# Designing a minibinder against Rhizophagus ubiquitin

The target is ubiquitin from Rhizophagus.

Target sequence: MSIKFFVTLSYNGVELPLEICSRDTIYEVKQKIERLENITESIRPEKQELRLGAEKLKDELNVSDCEIHPGDNIRLVQKVAGVIQVFIKNTVTLEDKMVKSIAILIDPSCTVLELKQKYYDKTRSFPVEKQRLLWSRHQLEDERSLSSYKIPNDSNINLVARLPGGL

Starting binder: GDELKKLIEEYDKAYDNATEIQQAYITIIIDDLKVLLQLEKEGKDEEKYNYYLEDLNNYMKLYRATQ

Co-folded model of the target and the binder:
């Protein structure tokens, strides 16, 4: 059954009503957003990220699949050029035979300290001061930007955690 | 001195054929060795020297455990 309803679209502090259909894909919702005349710039669907609370909405899912309800707040974030993805591999967990590789999206102008904070926020496993990040013969220094190391998109970065009393 | 330089060369040569975890340990080991070498040239700050020596020894043990 196809049901039309309104949600609130939030973008840059502005809230707008948006009519969507239960059978719409998220990509089609992004196309509707692109056509809104009261947003000062057309944002192509490929540059849109839509979130319901903390959850990123996937283009291939339908509105009904995403548990979107009337009056929900959907946030639009414009994707920023130059953001890279890095994979942080926690080598300590290899001793437990549980491999964890955590993907983190980050602006390469951010510092290594900011990357360590994002890892801690996502995993809650290792405080920043216990993290050593290793990439391509470099022990990454907190005050340097990722771009200063020229770390490519999709790079693997190894985490070695300092553990008291246990080698 | 010369022993620290020899160790740096030995670990540097081992890097390319090492596993991922071994490469991480080698990177830390080489960095610690370079700090210790510089501290020997400048006259030792005993507290700083002992800190990096302890760190070096810990990671050398971890590296050897992977052999």
């Amino acid at each position: 059954m196809s049901i039309k309803f309104f949600v609130t679209l939030s973008y840059n502090g502005v809230e707008l009503p948006l009519e969507i259909c239960s059978r719409d894909t998220i990509y089609e919702v992004k196309q509707k957003i692109e056509r809104l005349e009261n947003i000062t710039e057309s944002i192509r669907p490929e540059k849109q990220e839509l979130r319901l609370g903390a959850e990123k909405l996937k283009d291939e899912l339908n509105v009904s699949d995403c548990e979107i309800h009337p009056g929900d707040n959907i946030r639009l974030v414009q994707k920023v050029a130059g953001v890279i993805q890095v994979f942080i591999k926690n080598t300590v967990t290899l001793e437990d035979k549980m491999v964890k590789s955590i993907a983190i999206l980050i602006d390469p102008s951010c510092t290594v300290l900011e990357l360590k904070q994002k890892y801690y926020d996502k995993t809650r496993s290792f405080p920043v001061e216990k993290q050593r990040l290793l990439w391509s013969r470099h022990q990454l220094e907190d005050e340097r930007s990722l771009s200063s190391y020229k770390i490519p998109n999709d790079s693997n970065i190894n985490l070695v955690a300092r553990l008291p009393g246990g080698l | 001195g010369d022993e620290l330089k020899k160790l740096i060369e030995e670990y540097d040569k081992a890097y390319d054929n090492a596993t991922e975890i071994q490469q991480a340990y080698i990177t830390i080991i080489i960095d610690d060795l370079k700090v210790l070498l510089q501290l020997e040239k400048e006259g030792k700050d005993e507290e700083k020297y002992n800190y990096y020596l302890e760190d070096l020894n810990n990671y050398m043990k971890l590296y050897r455990a992977t052999q």

All structures and outcomes here are computed from models of the interface, not measured.

## Helices 2 and 3

What is the net effect on binding of E20->I + Y59->W + L62->M? Binder E20 forms a salt bridge with target K89, Y59 rests on target R132 and V160, and L62 has no lasting contact.

Prediction: A large net loss. The candidate cannot be placed reliably on the target, so no contacts explain it. Losing the salt bridge or crowding in a tryptophan could be responsible. The starting binder remains the parent sequence.

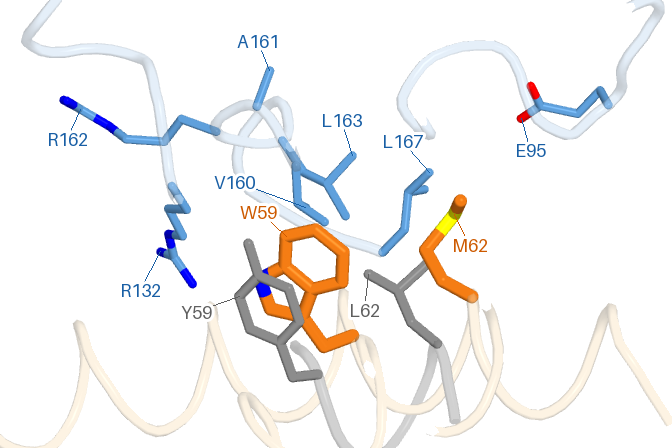
Y59->W and L62->M near target R132, V160 and L163, with old side chains gray, new ones orange and target residues blue. Only one of the repeated predictions is pictured each time, with dashes for its possible hydrogen bonds; the description keeps to bonds found in a majority of the models.

Does A24->I + N58->V improve binding, or is it a liability? Binder A24 touches target L134, while N58 has no regular partner.

Prediction: It improves binding. I24 reaches target N158 as well as L134, and V58 meets target L163. Both plausibly bury more nonpolar surface, though their contributions cannot be separated. Both mutations enter the parent sequence.

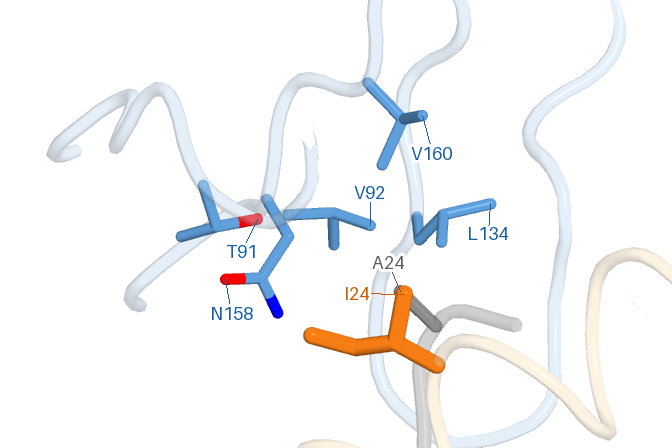
A24->I beside target L134 and N158.

How would T27->D + D31->G + V58->M change the interaction? Binder T27 lies against target H138 and Q139, D31 against Q139, and V58 against target L163.

Prediction: It would weaken it. D27 pairs with target R137, but binder D16 loses its salt bridge to that arginine. G31 drops out of contact, while M58 stays on L163. Competition for R137 and glycine's tendency to loosen helices are both possible causes.

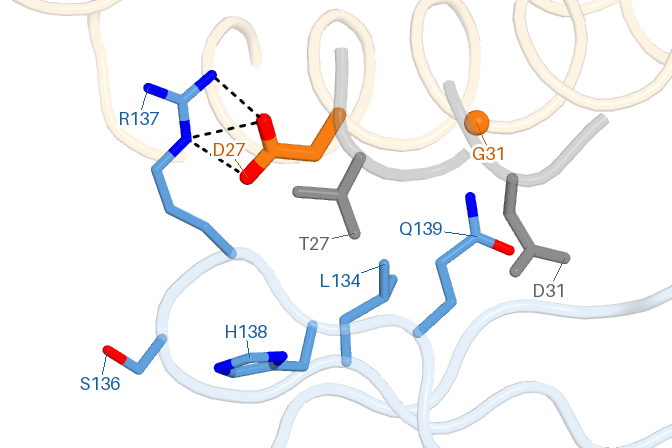
T27->D and D31->G beside target R137, H138 and Q139.

## Helices 1 and 2 around target L134 and R137

What is the net effect of Y15->F + I21->R + I24->R? Binder Y15 leans on target R137 and hydrogen-bonds to the backbone of target S136. Binder I21 makes no consistent contact, and I24 touches target L134 and N158.

Prediction: A net loss in binding. F15 keeps R137 but lacks the hydroxyl for the hydrogen bond. R21 bonds to target D96 and the L94 backbone, and R24 adds target T91. These new contacts do not explain the decline, though burying a charge beside L134 may outweigh them.

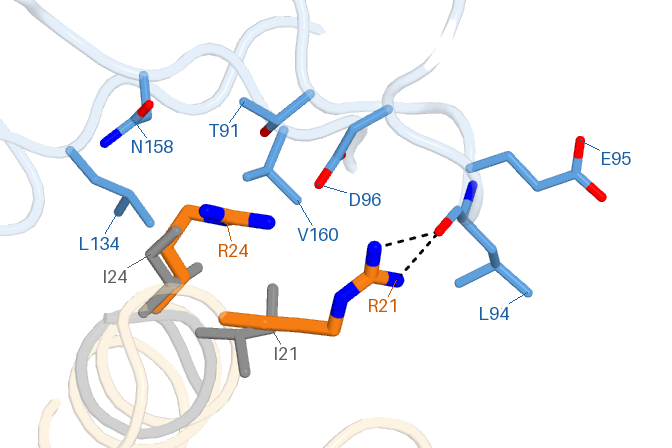
I24->R and I21->R near target L94, D96 and L134.

Is I28->R an improvement or a liability? Binder I28 nestles among target R132, L134 and V160.

Prediction: It is a serious liability, and no dependable bound arrangement emerges. Arginine would put a long, positive side chain against nonpolar residues and another arginine, which probably suits neither the shape nor the charge of this patch.

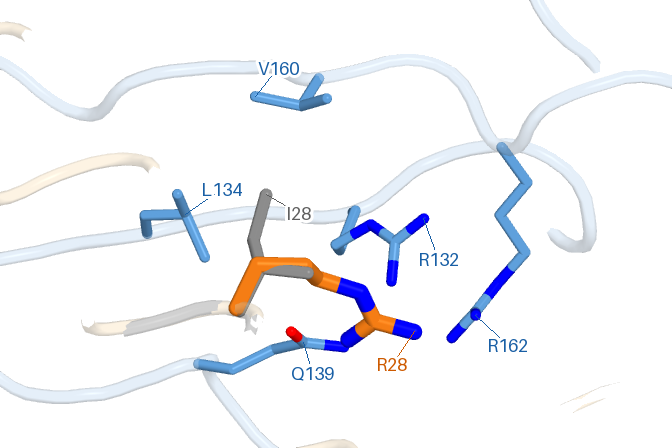
I28->R laid onto the parent sequence's pose, near target R132, L134 and V160.

How would D12->E + Y15->I + D31->S change the interaction? Binder D12 holds target R137 through a salt bridge and a backbone hydrogen bond. Binder Y15 engages target S136 and R137, and D31 touches target Q139.

Prediction: It likely wouldn't change it. E12 lets go of R137, but I15 still lies against that residue and S31 still meets Q139. The bonds made by D12 seem dispensable in this combination. The parent sequence is kept.

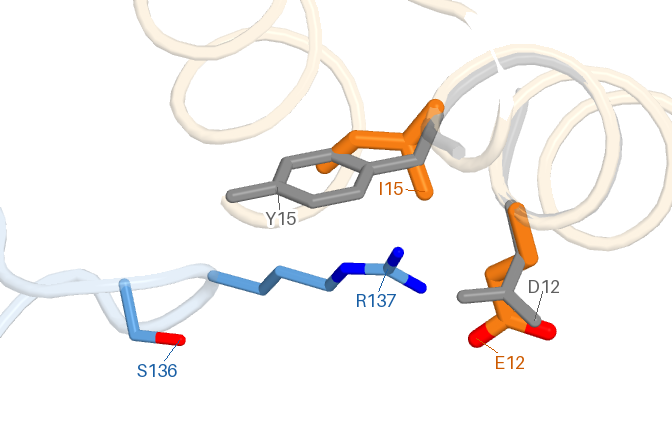
Y15->I and D12->E beside target S136 and R137.

## The target's C-terminal tail and neighboring surface

What is the net effect of E54->F + Y59->A? Binder E54 only grazes target G166, and Y59 now lightly brushes target R132, V160, A161 and L163.

Prediction: A net loss in binding. F54 settles on L163, while A59 no longer reaches the target. Removing the ring at 59 may cost more than adding one at 54 returns, but neither mutation is tested alone.

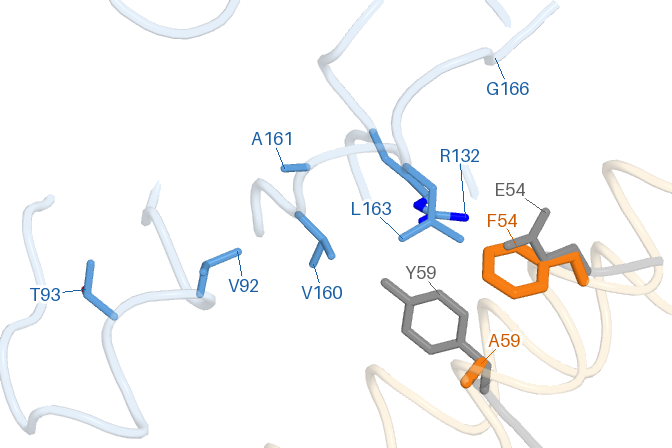
Y59->A and E54->F near target R132, V160, L163 and G166.

Does T27->S + E47->M help binding or hurt it? Binder T27 sits against target H138 and Q139, while E47 has no persistent contact.

Prediction: It hurts badly. The model finds no trustworthy placement, leaving the cause open. Serine lacks threonine's methyl group and may fill the space less well, but the methionine could also be responsible.

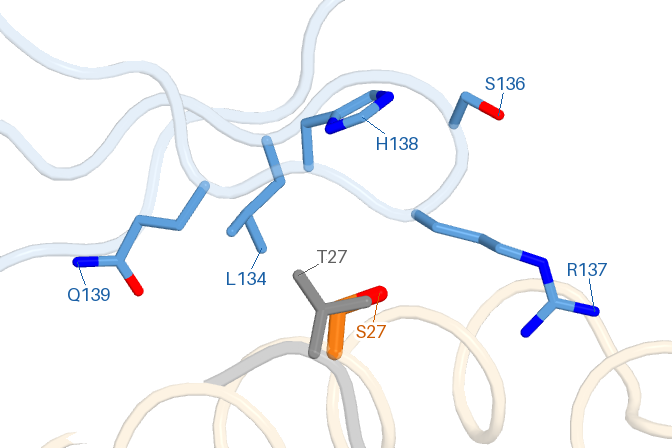
T27->S beside target L134, H138 and Q139.

How would T27->I + I28->V + V58->D alter the interaction? Binder T27 contacts target H138 and Q139, I28 covers target R132, L134 and V160, and V58 meets target L163.

Prediction: It would weaken it. I27 now touches target L134, R137 and Q139, the shorter V28 loses V160, and D58 hardly reaches L163. Thinner nonpolar coverage and a carboxylate beside a leucine are plausible costs.

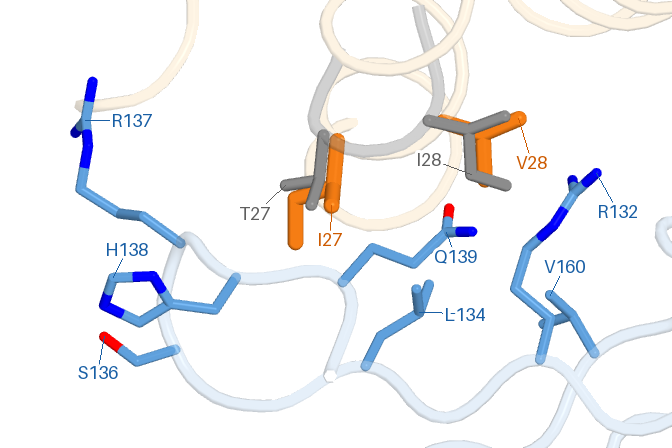
T27->I and I28->V near target L134, Q139 and V160.

## Around target R137 and R132

What is the net effect of Y15->Q, which replaces the binder tyrosine that rests on target R137 and bonds to the target S136 backbone?

Prediction: A net loss in binding. Q15 still touches R137, but the S136 bond disappears, as do binder D12's bonds to R137. Since isoleucine is tolerated here in an earlier combination that also loses those bonds, the missing ingredient may be nonpolar bulk.

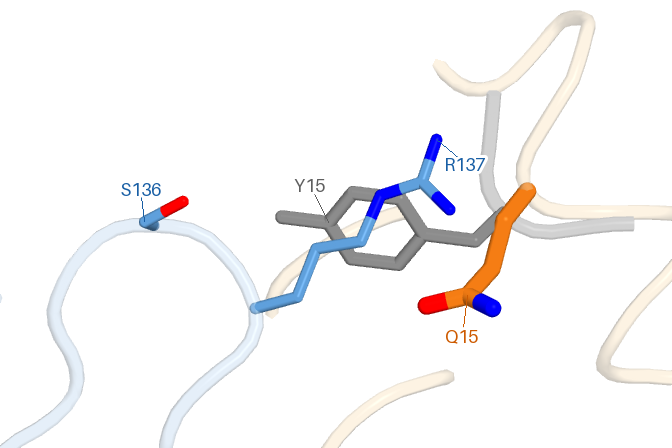
Y15->Q beside target S136 and R137.

Does I28->F improve binding, or is it a liability? The binder's isoleucine fits against target R132, L134 and V160.

Prediction: It is a major liability, with no credible model of the complex. Phenylalanine is nonpolar too, so this result and the arginine one together suggest a site with little room for a larger side chain.

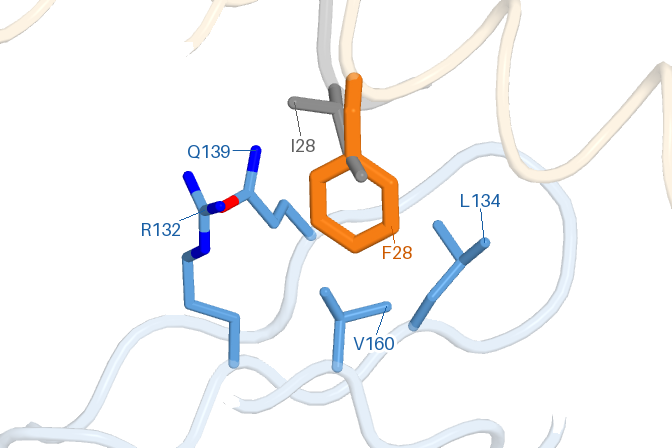
I28->F among target R132, L134 and V160.

How would D12->E + D55->Y change the interaction? Binder D12 has a salt bridge and a backbone hydrogen bond with target R137, and binder D55 has a salt bridge with target R132.

Prediction: It would weaken it greatly, leaving the binder's position uncertain. D12->E also appears in an earlier neutral candidate, so suspicion falls on D55->Y, which swaps R132's acidic partner for a bulky ring. That mutation is not tested alone.

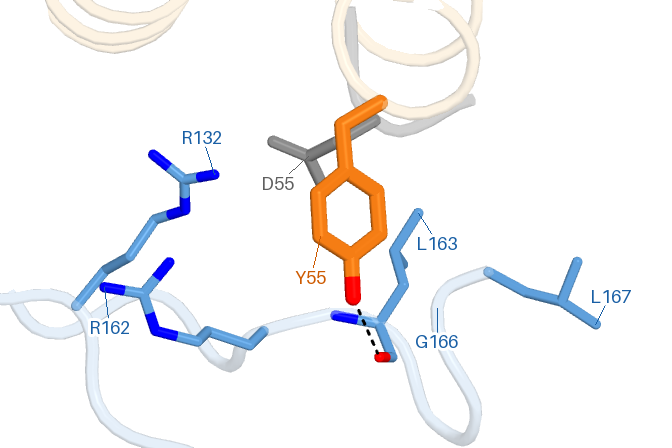
D55->Y near target R132, R162 and L163.

What is the net effect of Y59->M, given that binder Y59 makes only glancing contact with target R132, V160, A161 and L163?

Prediction: Essentially no net effect. M59 just skims R132. The tyrosine's ring and hydroxyl apparently offer little here that a flexible nonpolar chain cannot match. The parent sequence keeps Y59.

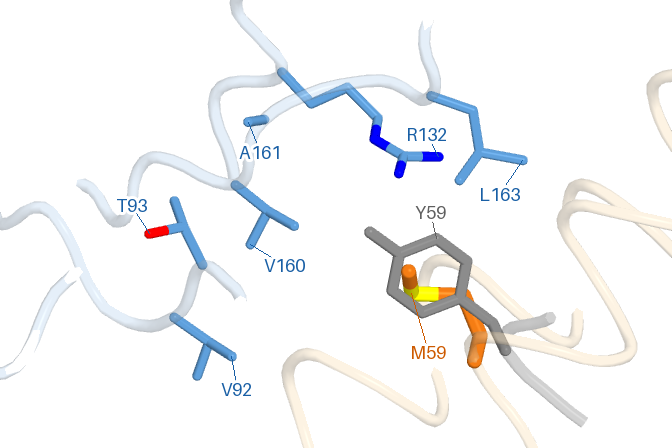
Y59->M near target R132, V160 and A161.

## Helix 2 against target N158 and Q139

Is Y15->F + I24->E a benefit or a liability? Binder Y15 engages target R137 and the S136 backbone, while I24 lies on target L134 and N158.

Prediction: It is a severe liability, and no reliable contacts can be read. The earlier candidate carrying F15 still docks, which points tentatively to the glutamate. Stripping water from a carboxylate to place it against a leucine is generally costly.

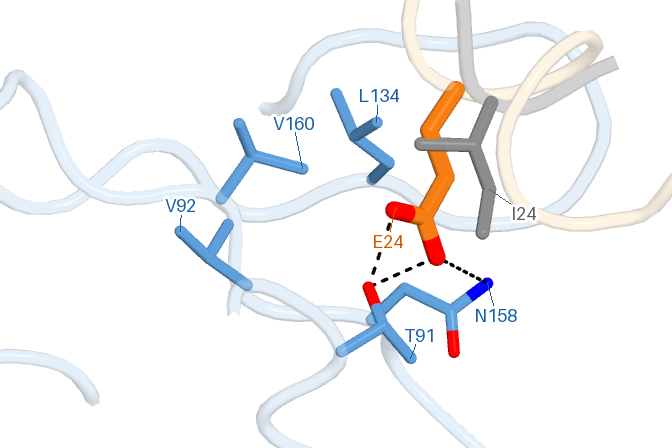
I24->E near target L134, N158 and V160.

How would I24->V, a shortening of the binder side chain on target L134 and N158, change the interaction?

Prediction: It likely wouldn't change it. V24 retains both partners, and binder E20 picks up a hydrogen bond to N158. A smaller branched, nonpolar residue seems sufficient. I24 stays in the parent sequence.

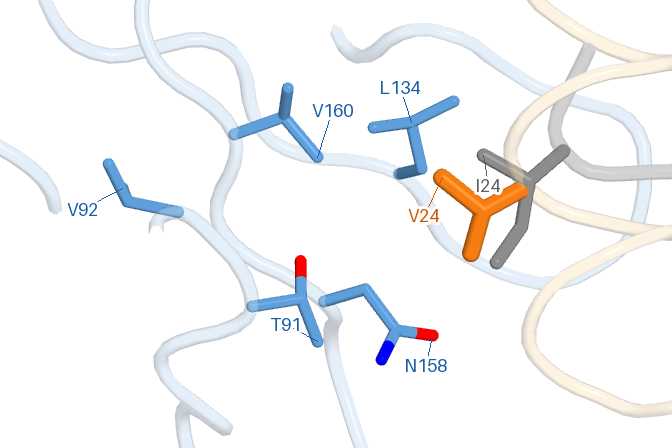
I24->V beside target T91, L134 and N158.

What is the net effect of D31->N, where the binder's aspartate rests against target Q139?

Prediction: A net gain in binding. N31 keeps the same partner, and elsewhere binder K48 meets target L167. The local contacts do not explain the gain. A neutral amide may be easier to bury than a carboxylate, while keeping bulk that glycine and serine lack. N31 joins the parent sequence.

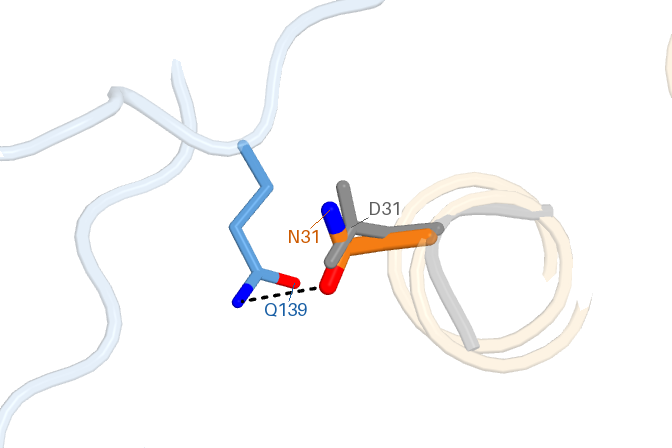
D31->N beside target Q139.

## Helix 3 against target V160 and L163

Does E47->K + E54->M + Y59->F improve binding, or is it a liability? In the current parent sequence, E47 touches target L167, E54 has no stable partner, and Y59 rests on target V160.

Prediction: It improves binding. K47 has no lasting contact, M54 lies against target L163, and F59 covers target R132 as well as V160. Added nonpolar packing is a likely contributor, but the binder's charge also shifts, and no single mutation can take the credit. All three carry forward.

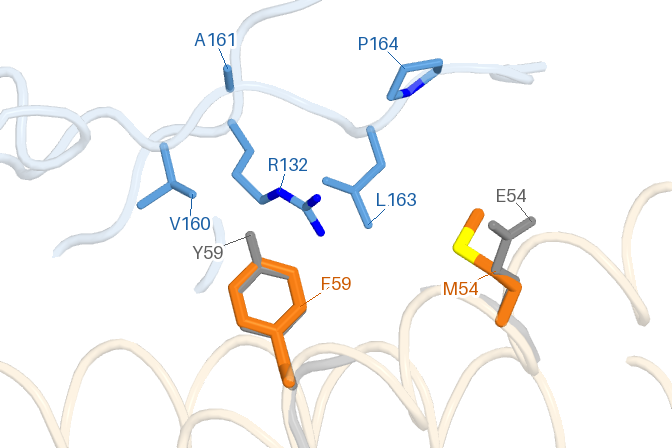
Y59->F and E54->M near target R132, V160 and L163.

How would F59->R change the interaction, given that the binder's ring sits on target R132 and V160?

Prediction: It would weaken it. R59 hydrogen-bonds to the backbone of target A161 and touches target L163, but it leaves V160 and brings a positive charge close to R132. Repulsion and lost packing probably outweigh the new bond, and F59 is retained.

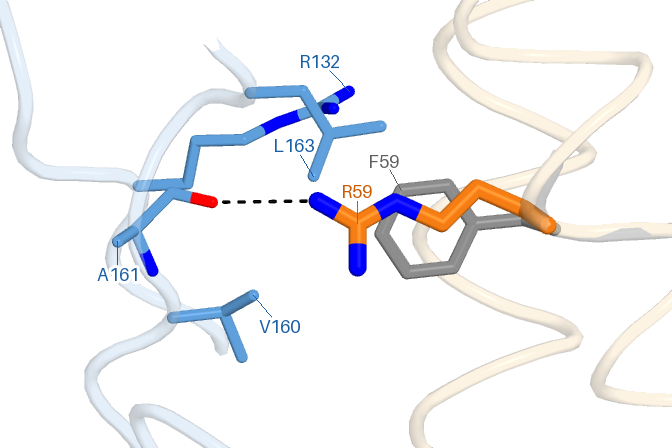
F59->R near target R132, V160, A161 and L163.

## The whole interface

The best design carries A24->I + D31->N + E47->K + E54->M + N58->V + Y59->F. It is predicted to bind far better than the starting binder, and its interface is modelled with confidence.

Final sequence: GDELKKLIEEYDKAYDNATEIQQIYITIIINDLKVLLQLEKEGKDEKKYNYYLMDLNVFMKLYRATQ

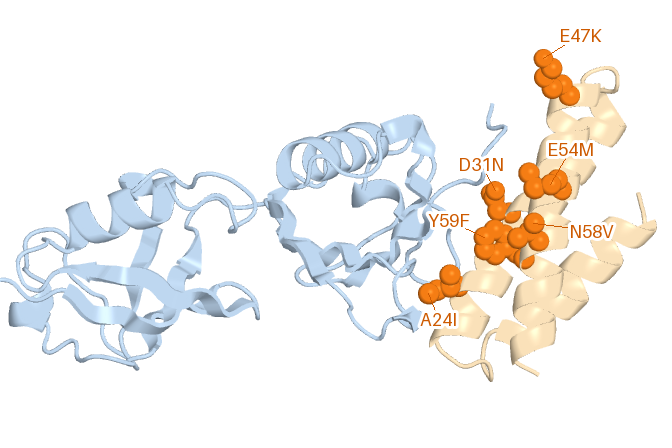
The whole final complex, with the target pale blue, the binder pale orange and side chains that differ from the start as orange spheres.

What does this target want from a binder? The predictions favor branched, nonpolar side chains on helix 2: isoleucine at 28 against target R132, L134 and V160, and isoleucine or valine at 24 against target L134 and N158. Beside them, threonine at 27 and neutral asparagine at 31 suit the target's H138 and Q139 loop.

On helix 3, they favor nonpolar M54 and V58 on target L163, and F59 over target R132 and V160, with binder Y51 and Y52 along the target's tail. Acidic binder residues meet the surrounding positive charges: D12 and D16 with target R137, E20 with target K89, and D55 with target R132. Position 15 appears to need nonpolar bulk against R137, which tyrosine supplies along with a hydrogen bond.

The predictions most clearly disfavor arginine or phenylalanine at 28, arginine at 59 and glutamine at 15. Combined mutations also argue, less firmly, against charges at 24 or 58, removing the acid at 55, replacing T27, and alanine or tryptophan at 59.